Substitutions in an antibody Fv against an IS110 family transposase

The target was an IS110 family transposase from Enterobacterales, possibly a single domain of it: MCTLGIDVSKNKIDLCLLTAGPGGKKKHKVLTNEPAVARKVVDWLNAQKCVPESVTVVLEATGIYHENLAYGLHEAGVSVCMANPCRAREF

The starting Fv, numbered sequentially along each chain, was: VH: EVQLQQSGPDLVKPGASVKISCKTSGYKISLYDAHWVKQSHGKSLEWIGGIDGLDDKTSYNQKFKDKATMTVDKSSSTGYMELRSLTSEDSAVYYCTRYIRLSENGGYLLYWGQGTLVTVSS VL: DIQMTQTTSSLSASLGDRVTITCSASQGVSGYLNWYQQKPDGTVKLLIYYADDLNSGVPSRFSGSGSGTDYSLTISNLEPEDIATYYCQQDSSSPSTFGGGTKLEIK

Co-folded model of the target and the binder:
């Protein structure tokens, strides 16, 4: 299973992907936070051989900058979890 | 849970058209590519084409470009394929699928609908 | 178009056997070679993608191998539910094309 952490800000998102298996690799990517960003995340996951339905995403953001991404990823079939912004361990 | 639910079987006359539907659940078709595959009785599978659910861009197997038209209705998360000018050679089972692009060079067909039997009477 | 050949159209084997199904392409497909299982009721499932990557939920007794033009699907311990027809597919060059299928029957 692939696990994806996303740090969401106004203008960009920072992706940290841990691919499946023992000794799985960490991969990083930065994308512009724009209306179509969910599709670009999905395309990147597929390129990393991570089927979206088998991915758990942890989003961390303050305010509303994550709403478009969270909704789009849920619609793509990704399991989306929100980190608690007040008490979460940092991204 | 992901499902691609296709419309039921059709018995149609030569020269008519048929439109097959493929309703997706567990994901929105607008986030993925949908591909269509034909299987004639006793024969292998043939790739018809694909449509990008986001921007409606299509790619057709040249064999089918004058036979099939693929469309997407984003609001209902449903793909469609219309087959026109039907002949007995169009009698087949038609599958819709969710395509996964691995790279610009290729991908695979991850989830498949149950298939729609089209029978063209003579 | 790339022609995909599955030389064996029908194959009989016993429960517990190791079964290998082969697929060859008329030109190299750079690993963009997928395997599908079609049950007698017409249901189609992806088994293996990109030559040797196992799809989620597929039993580990299924494996893929090969490169260039020559590819194989192996079932290491044949079970009753493996009665099906197996298709290879290349997606390296448009149009995507399929092999003719190998029907697997259990003695």
């Amino acid at each position: 299973m692939c696990t994806l952490g996303i740090d969401v800000s106004k203008n960009k998102i920072d992706l940290c992907l841990l691919t499946a298996g023992p000794g799985g690799k960490k991969k990083h990517k930065v994308l512009t936070n724009e209306p179509a960003v969910a599709r670009k995340v999905v395309d990147w996951l597929n390129a990393q051989k991570c089927v979206p339905e088998s991915v758990t995403v942890v989003l961390e953001a303050t305010g509303i900058y994550h709403e478009n991404l969270a909704y789009g990823l849920h619609e793509a079939g990704v399991s989306v979890c929100m980190a608690n912004p007040c008490r979460a361990r940092e991204f | 849970e992901v499902q691609l639910q296709q419309s039921g079987p059709d018995l149609v006359k030569p020269g008519a058209s048929v439109k097959i539907s493929c309703k997706t659940s567990g994901y929105k078709i607008s986030l993925y590519d949908a591909h269509w595959v034909k299987q004639s009785h006793g024969k292998s599978l043939e790739w018809i084409g694909g449509i990008d659910g986001l921007d409606d861009k299509t790619s057709y197997n040249q064999k089918f470009k004058d036979k099939a038209t693929m469309t997407v209705d984003k609001s209902s998360s449903t793909g469609y394929m219309e087959l026109r000018s039907l002949t007995s050679e169009d009698s087949a089972v038609y599958y819709c699928t969710r395509y996964i692009r691995l790279s610009e060079n290729g991908g695979y067909l991850l989830y498949w609908g149950q298939g729609t039997l089209v029978t063209v009477s003579s | 178009d790339i022609q995909m050949t599955q030389t064996t159209s029908s194959l009989s084997a016993s429960l517990g056997d190791r079964v290998t199904i082969t697929c060859s392409a008329s030109q190299g497909v750079s690993g963009y070679l997928n395997w599908y299982q079609q049950k007698p009721d017409g249901t189609v499932k992806l088994l293996i993608y990109y030559a040797d990557d196992l799809n989620s939920g597929v039993p580990s007794r299924f494996s893929g191998s090969g490169s260039g033009t020559d590819y194989s699907l192996t079932i290491s311990n044949l079970e009753p539910e493996d009665i099906a027809t197996y298709y290879c597919q290349q997606d390296s060059s448009s149009p995507s094309t399929f092999g003719g299928g190998t029907k697997l029957e259990i003695k």

All structures and effects on binding described here came from computer prediction, not from laboratory measurement.

Trial 1. We begin with heavy G26Y and heavy D52E. Heavy G26, in CDR-H1, only grazed target G77, while heavy D52, in CDR-H2, formed a salt bridge with R39 on a target helix. The binder bearing this pair was predicted to fall far short of the baseline, at this point the starting design, and was set aside. It could not be placed on the target with any confidence. Glutamate keeps the charge but reaches farther, which may have spoiled the salt bridge, and tyrosine adds bulk where there had been no side chain. Either could have been responsible.

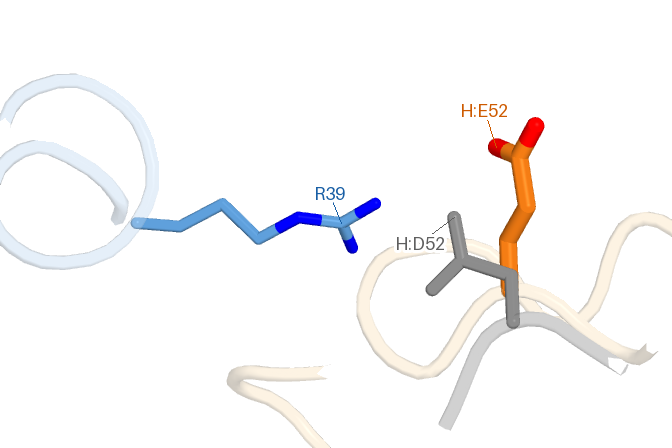
Heavy D52E is shown beside target R39, with the old side chain in gray, the new one in orange and the target in blue. These views use one predicted model apiece and draw its polar contacts as dashes; the description keeps to bonds found in a majority of the models.

Trial 2. Next came heavy K28S, in CDR-H1. The lysine lay against target E75, and their backbones shared a hydrogen bond. The prediction for this substitution was a better binder, and it became the baseline. Serine kept both the packing and the hydrogen bond, and heavy L31 now reached target A38. The lysine had made no salt bridge with E75, so shortening it presumably cost little and may have let the loop settle closer.

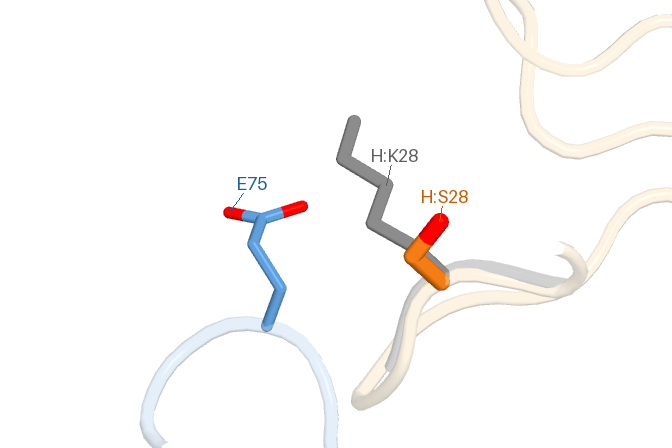
Heavy K28S is shown with target E75.

Trial 3. Heavy G26Y was paired with heavy R101S. The glycine brushed target E53 and G77, and the arginine, in CDR-H3, had only glancing contact with target N46 and A47. This variant was predicted to bind much less strongly, and the baseline stood. No reliable pose emerged. Such light contacts did not explain so large a loss, though either residue might have helped to shape its own loop.

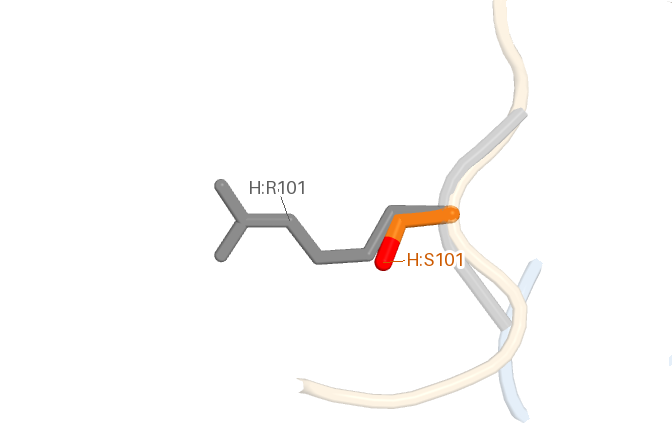
Heavy R101S is shown with the variant laid onto the earlier design's pose, with no target residue near enough to draw.

Trial 4. Heavy Y27H exchanged one ring for another in CDR-H1. The tyrosine skimmed target E53, E75, A76 and G77. The binder bearing histidine was computed to underperform the baseline by a wide margin and was dropped. Its position on the target was uncertain. The large effect belonged to this substitution alone, but the tyrosine's faint contacts offered no explanation for it.

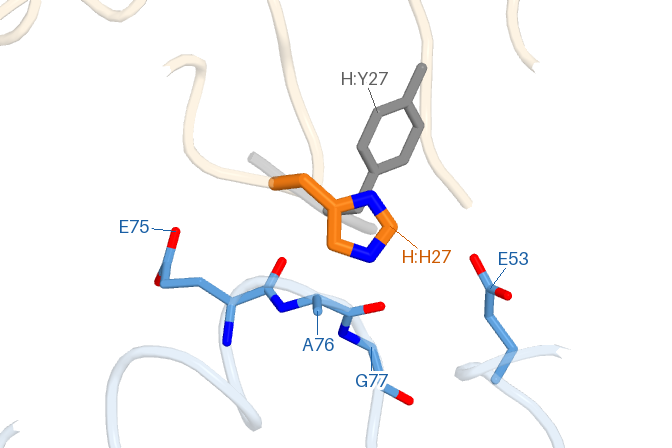
Heavy Y27H is shown among target E53, E75, A76 and G77.

Trial 5. Heavy L31K and heavy Y32F changed neighbors in CDR-H1. The leucine rested on target A38, R39 and A76 and made a backbone hydrogen bond to R39. The tyrosine lay against target V42, P52 and A76 and hydrogen-bonded to the backbone of A76. Together they gave what was predicted to be a far poorer binder, and neither was kept. The modelled complex was too uncertain to read. Lysine would bring a positive charge into a largely nonpolar patch beside target R39, and phenylalanine lacks the tyrosine's hydroxyl, so both were plausible causes.

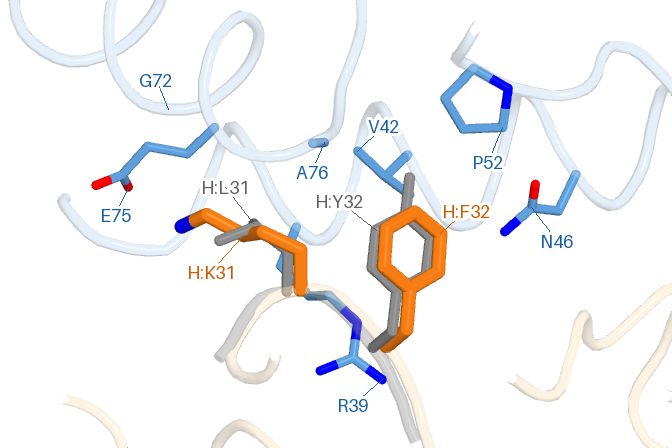
Heavy L31K and Y32F are shown with target R39, V42, N46, P52, G72, E75 and A76.

Trial 6. Heavy D33W put a large aromatic residue in place of a CDR-H1 aspartate that formed a salt bridge with target R39. The variant was expected to bind more strongly, and it became the baseline. Yet the tryptophan hardly met R39, and both the salt bridge and the backbone hydrogen bond from heavy L31 to R39 were gone. Heavy L110, meanwhile, came to rest on target V51. The local contacts did not account for the gain; perhaps the ring shifted the loops in a way that helped CDR-H3.

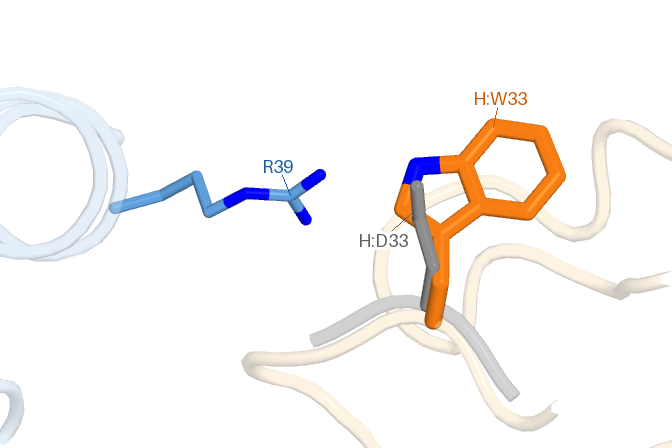
Heavy D33W is shown beside target R39.

Trial 7. Heavy L31F and heavy L54F each turned a leucine into a phenylalanine. The first sat against target R39 and A76, and the second, in CDR-H2, against R39. The binder bearing both was predicted to outperform the baseline and replaced it. Heavy F31 spread across target A38, R39, G72, E75 and A76, while heavy F54 covered target A36 as well as R39. Alanine and glycine leave shallow surfaces that a flat ring can cover, and rings also lie well along arginine. That probably explained the gain, although the credit could not be divided.

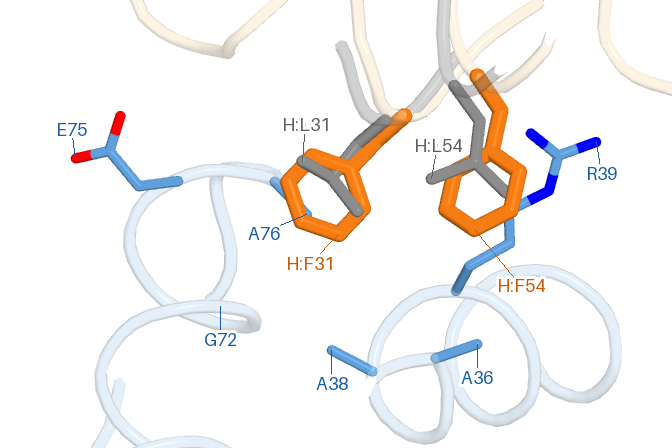
Heavy L31F and L54F are shown with target A36, A38, R39, G72, E75 and A76.

Trial 8. Heavy G26M came with heavy R98T. The glycine still only brushed target E53 and G77, whereas the arginine, at the base of CDR-H3, formed a salt bridge with E53. The expected result was a much poorer binder than the baseline, and the pair was discarded. No dependable pose was found. Threonine is too short and uncharged to replace that bridge, but the added bulk at heavy position 26 may also have contributed.

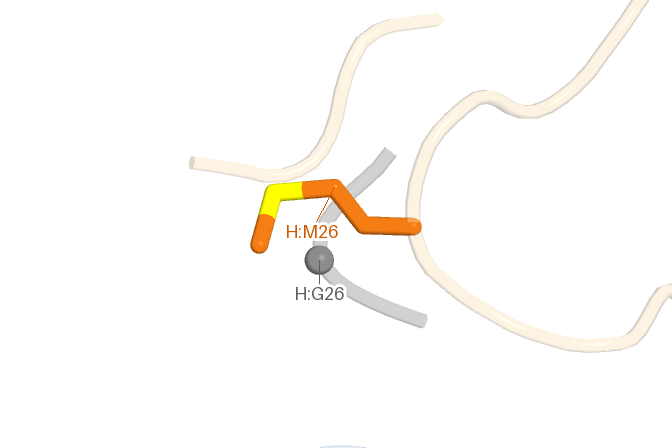
Heavy G26M is shown, with no target residue close enough to draw.

Trial 9. Heavy G53S altered a CDR-H2 glycine that had no consistent contact with the target. This variant was computed to bind less strongly, so the glycine stayed. The serine made no lasting contact either, but its surroundings changed. Heavy F31 reached target V42, and heavy D55 gained a salt bridge with target R39. Against that, heavy Y32 left target P52, heavy L102 left target K49 and heavy L110 left target V51. The Fv may have tipped toward the R39 helix at the expense of the adjoining target loop.

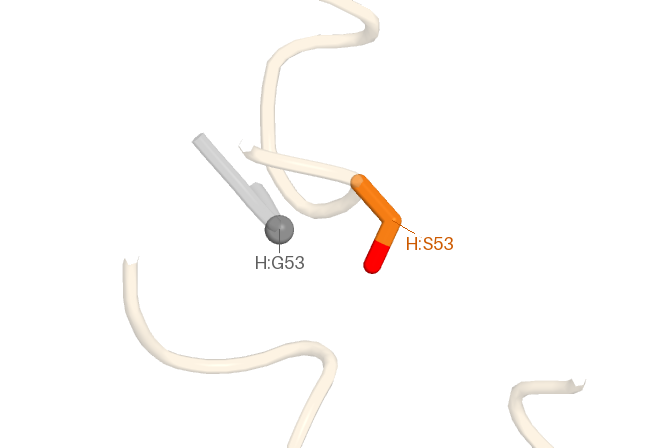
Heavy G53S is shown, with no target residue within drawing range.

Trial 10. Heavy L102P and heavy L110K both fell in CDR-H3, where the leucines lay against target K49 and V51, respectively. The binder bearing them was predicted to do far worse than the baseline and was not retained. The proline only grazed target N46 and A47, and light Y49 and light D53 also stopped packing against target K49. Heavy K110 still rested on V51. Proline may have bent the loop away from K49, though a new charge beside a valine could have hurt as well.

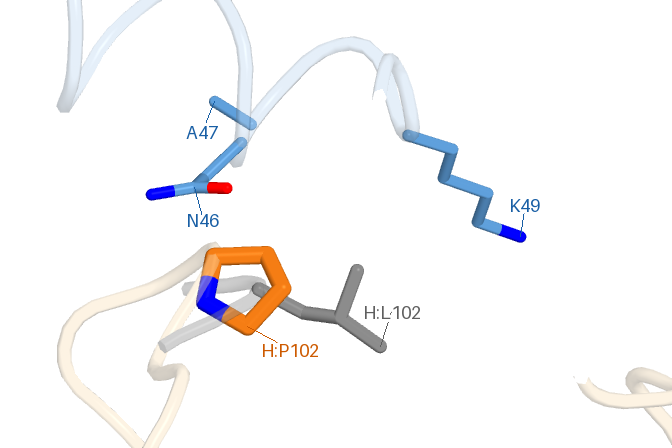
Heavy L102P is shown with target N46, A47 and K49.

Trial 11. Heavy R101E reversed the charge of an arginine that, in this baseline, sat close to the likewise positive target R39. The prediction was a far poorer binder, and the arginine remained. The glutamate merely brushed target N46 and A47, and heavy L102 lost its hold on target K49. Removing an apparent repulsion was therefore no guarantee of improvement. The arginine may have supported the shape of CDR-H3, or glutamate may have been unwelcome near target D43.

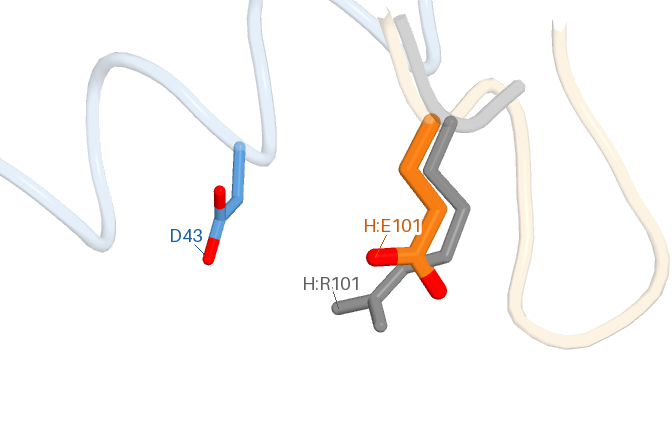
Heavy R101E is shown with target D43.

Trial 12. Heavy L102A shortened the leucine that leaned on target K49, this time with no other change. The variant was predicted to bind less strongly and was left behind. The alanine settled on target A47 instead, and light D53 no longer packed against K49. As in trial 10, the leucine's absence went with lost packing by the light chain, suggesting that its length helped to position the lysine.

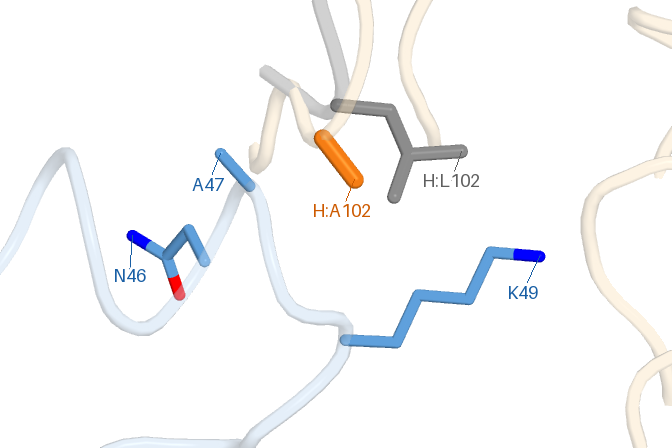
Heavy L102A is shown with target N46, A47 and K49.

Trial 13. Heavy Y27S and heavy Y111N replaced tyrosines with small polar residues. The first skimmed target E53, E75, A76 and G77, and the second, in CDR-H3, lay against E53. The binder bearing this pair was computed to outperform the baseline and took its place. Heavy S27 hydrogen-bonded to the backbone of target A76, while heavy N111 had no regular contact. Heavy Y32 gave up its own bond to A76 and its packing on target V42 and P52, but heavy F31 reached V42 and heavy I100 reached target V51. Serine, much smaller than the histidine of trial 4, may have allowed a closer approach to the target backbone, though neither substitution was tested alone.

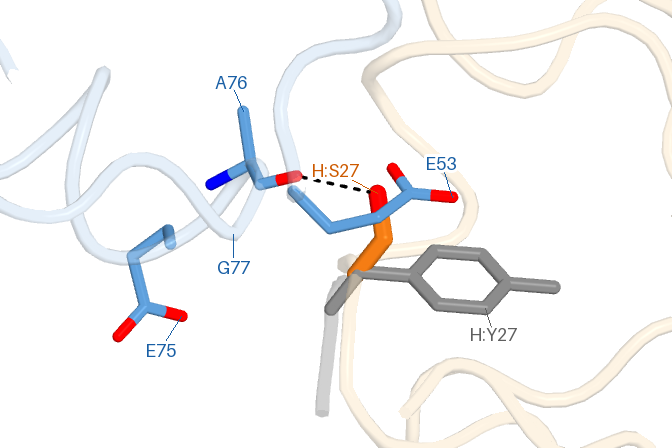
Heavy Y27S is shown among target E53, E75, A76 and G77.

Trial 14. Heavy G26Y was combined with heavy S27N. The glycine lightly touched target A76 and G77, and the serine held its hydrogen bond to the A76 backbone. This was modelled as a poorer binder than the baseline, which was kept. The tyrosine only grazed G77, the asparagine lay against A76 without the hydrogen bond, and heavy V2 lost contact with target E53. The missing bond and crowding from the tyrosine were both possible reasons.

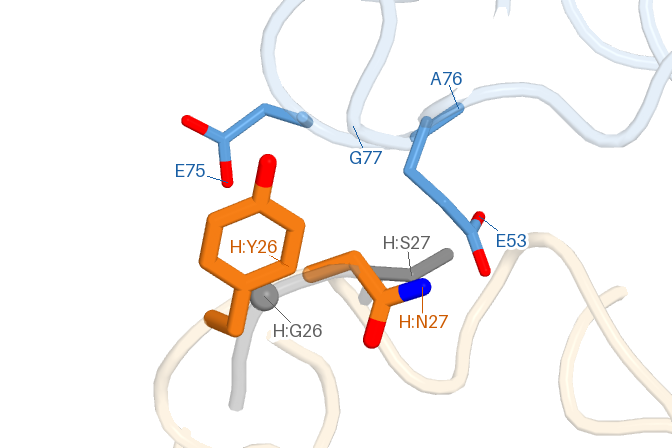
Heavy S27N and G26Y are shown with target E53, E75, A76 and G77.

Trial 15. Heavy S28K and heavy F31K put lysines into CDR-H1. The serine packed against target E75 with a backbone hydrogen bond, and the phenylalanine covered target A38, R39, V42, G72, E75 and A76. The variant was expected to bind far less strongly and was not carried forward. It had no trustworthy pose. Lysine at heavy position 28 had been compatible with a pose in the starting design, whereas both variants carrying heavy K31 lacked one. That pointed toward position 31, without isolating it.

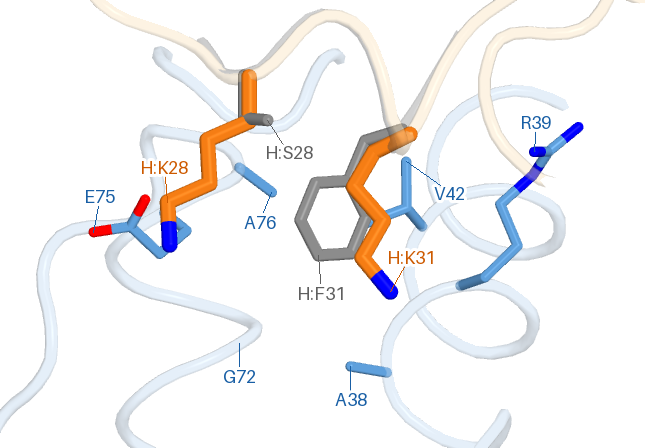
Heavy F31K and S28K are shown with target A38, R39, V42, G72, E75 and A76, with the variant laid onto the earlier design's pose.

The best design overall came from trial 13. It carried heavy Y27S, K28S, L31F, D33W, L54F and Y111N, with the light chain unchanged, and was predicted to bind far better than the start, through a confidently modelled interface.

Its sequence was: VH: EVQLQQSGPDLVKPGASVKISCKTSGSSISFYWAHWVKQSHGKSLEWIGGIDGFDDKTSYNQKFKDKATMTVDKSSSTGYMELRSLTSEDSAVYYCTRYIRLSENGGYLLNWGQGTLVTVSS VL: DIQMTQTTSSLSASLGDRVTITCSASQGVSGYLNWYQQKPDGTVKLLIYYADDLNSGVPSRFSGSGSGTDYSLTISNLEPEDIATYYCQQDSSSPSTFGGGTKLEIK

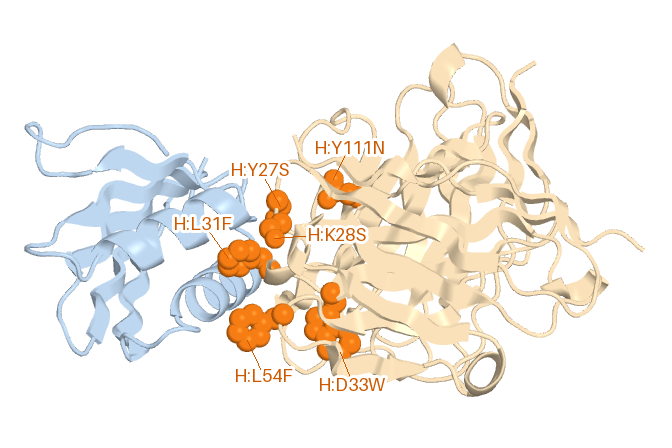
The whole final complex is shown with the target in pale blue, the binder in pale orange and the side chains that differ from the start as orange spheres.

So what did this target want? On its helices, the predictions favored aromatic cover, with heavy F31 across the patch from target A38 to A76 and heavy F54 over target A36 and R39. They favored small residues at heavy positions 27 and 28, where serines hydrogen-bonded to the backbone of target A76 and E75. The best design kept salt bridges from heavy D52 to target R39, heavy R98 to target E53 and light D53 to target K49, while the bridge from heavy position 33 was better traded for tryptophan. Around the target loop, it relied on nonpolar packing: heavy L102 and light Y49 on K49, and heavy I100 and L110 on V51.

The predictions argued against histidine at heavy position 27, serine at 53, glutamate at 101 and alanine at 102. They also disfavored every variant that replaced heavy G26, put lysine at heavy position 31, or altered heavy D52 or R98, although those changes were only ever tried alongside another.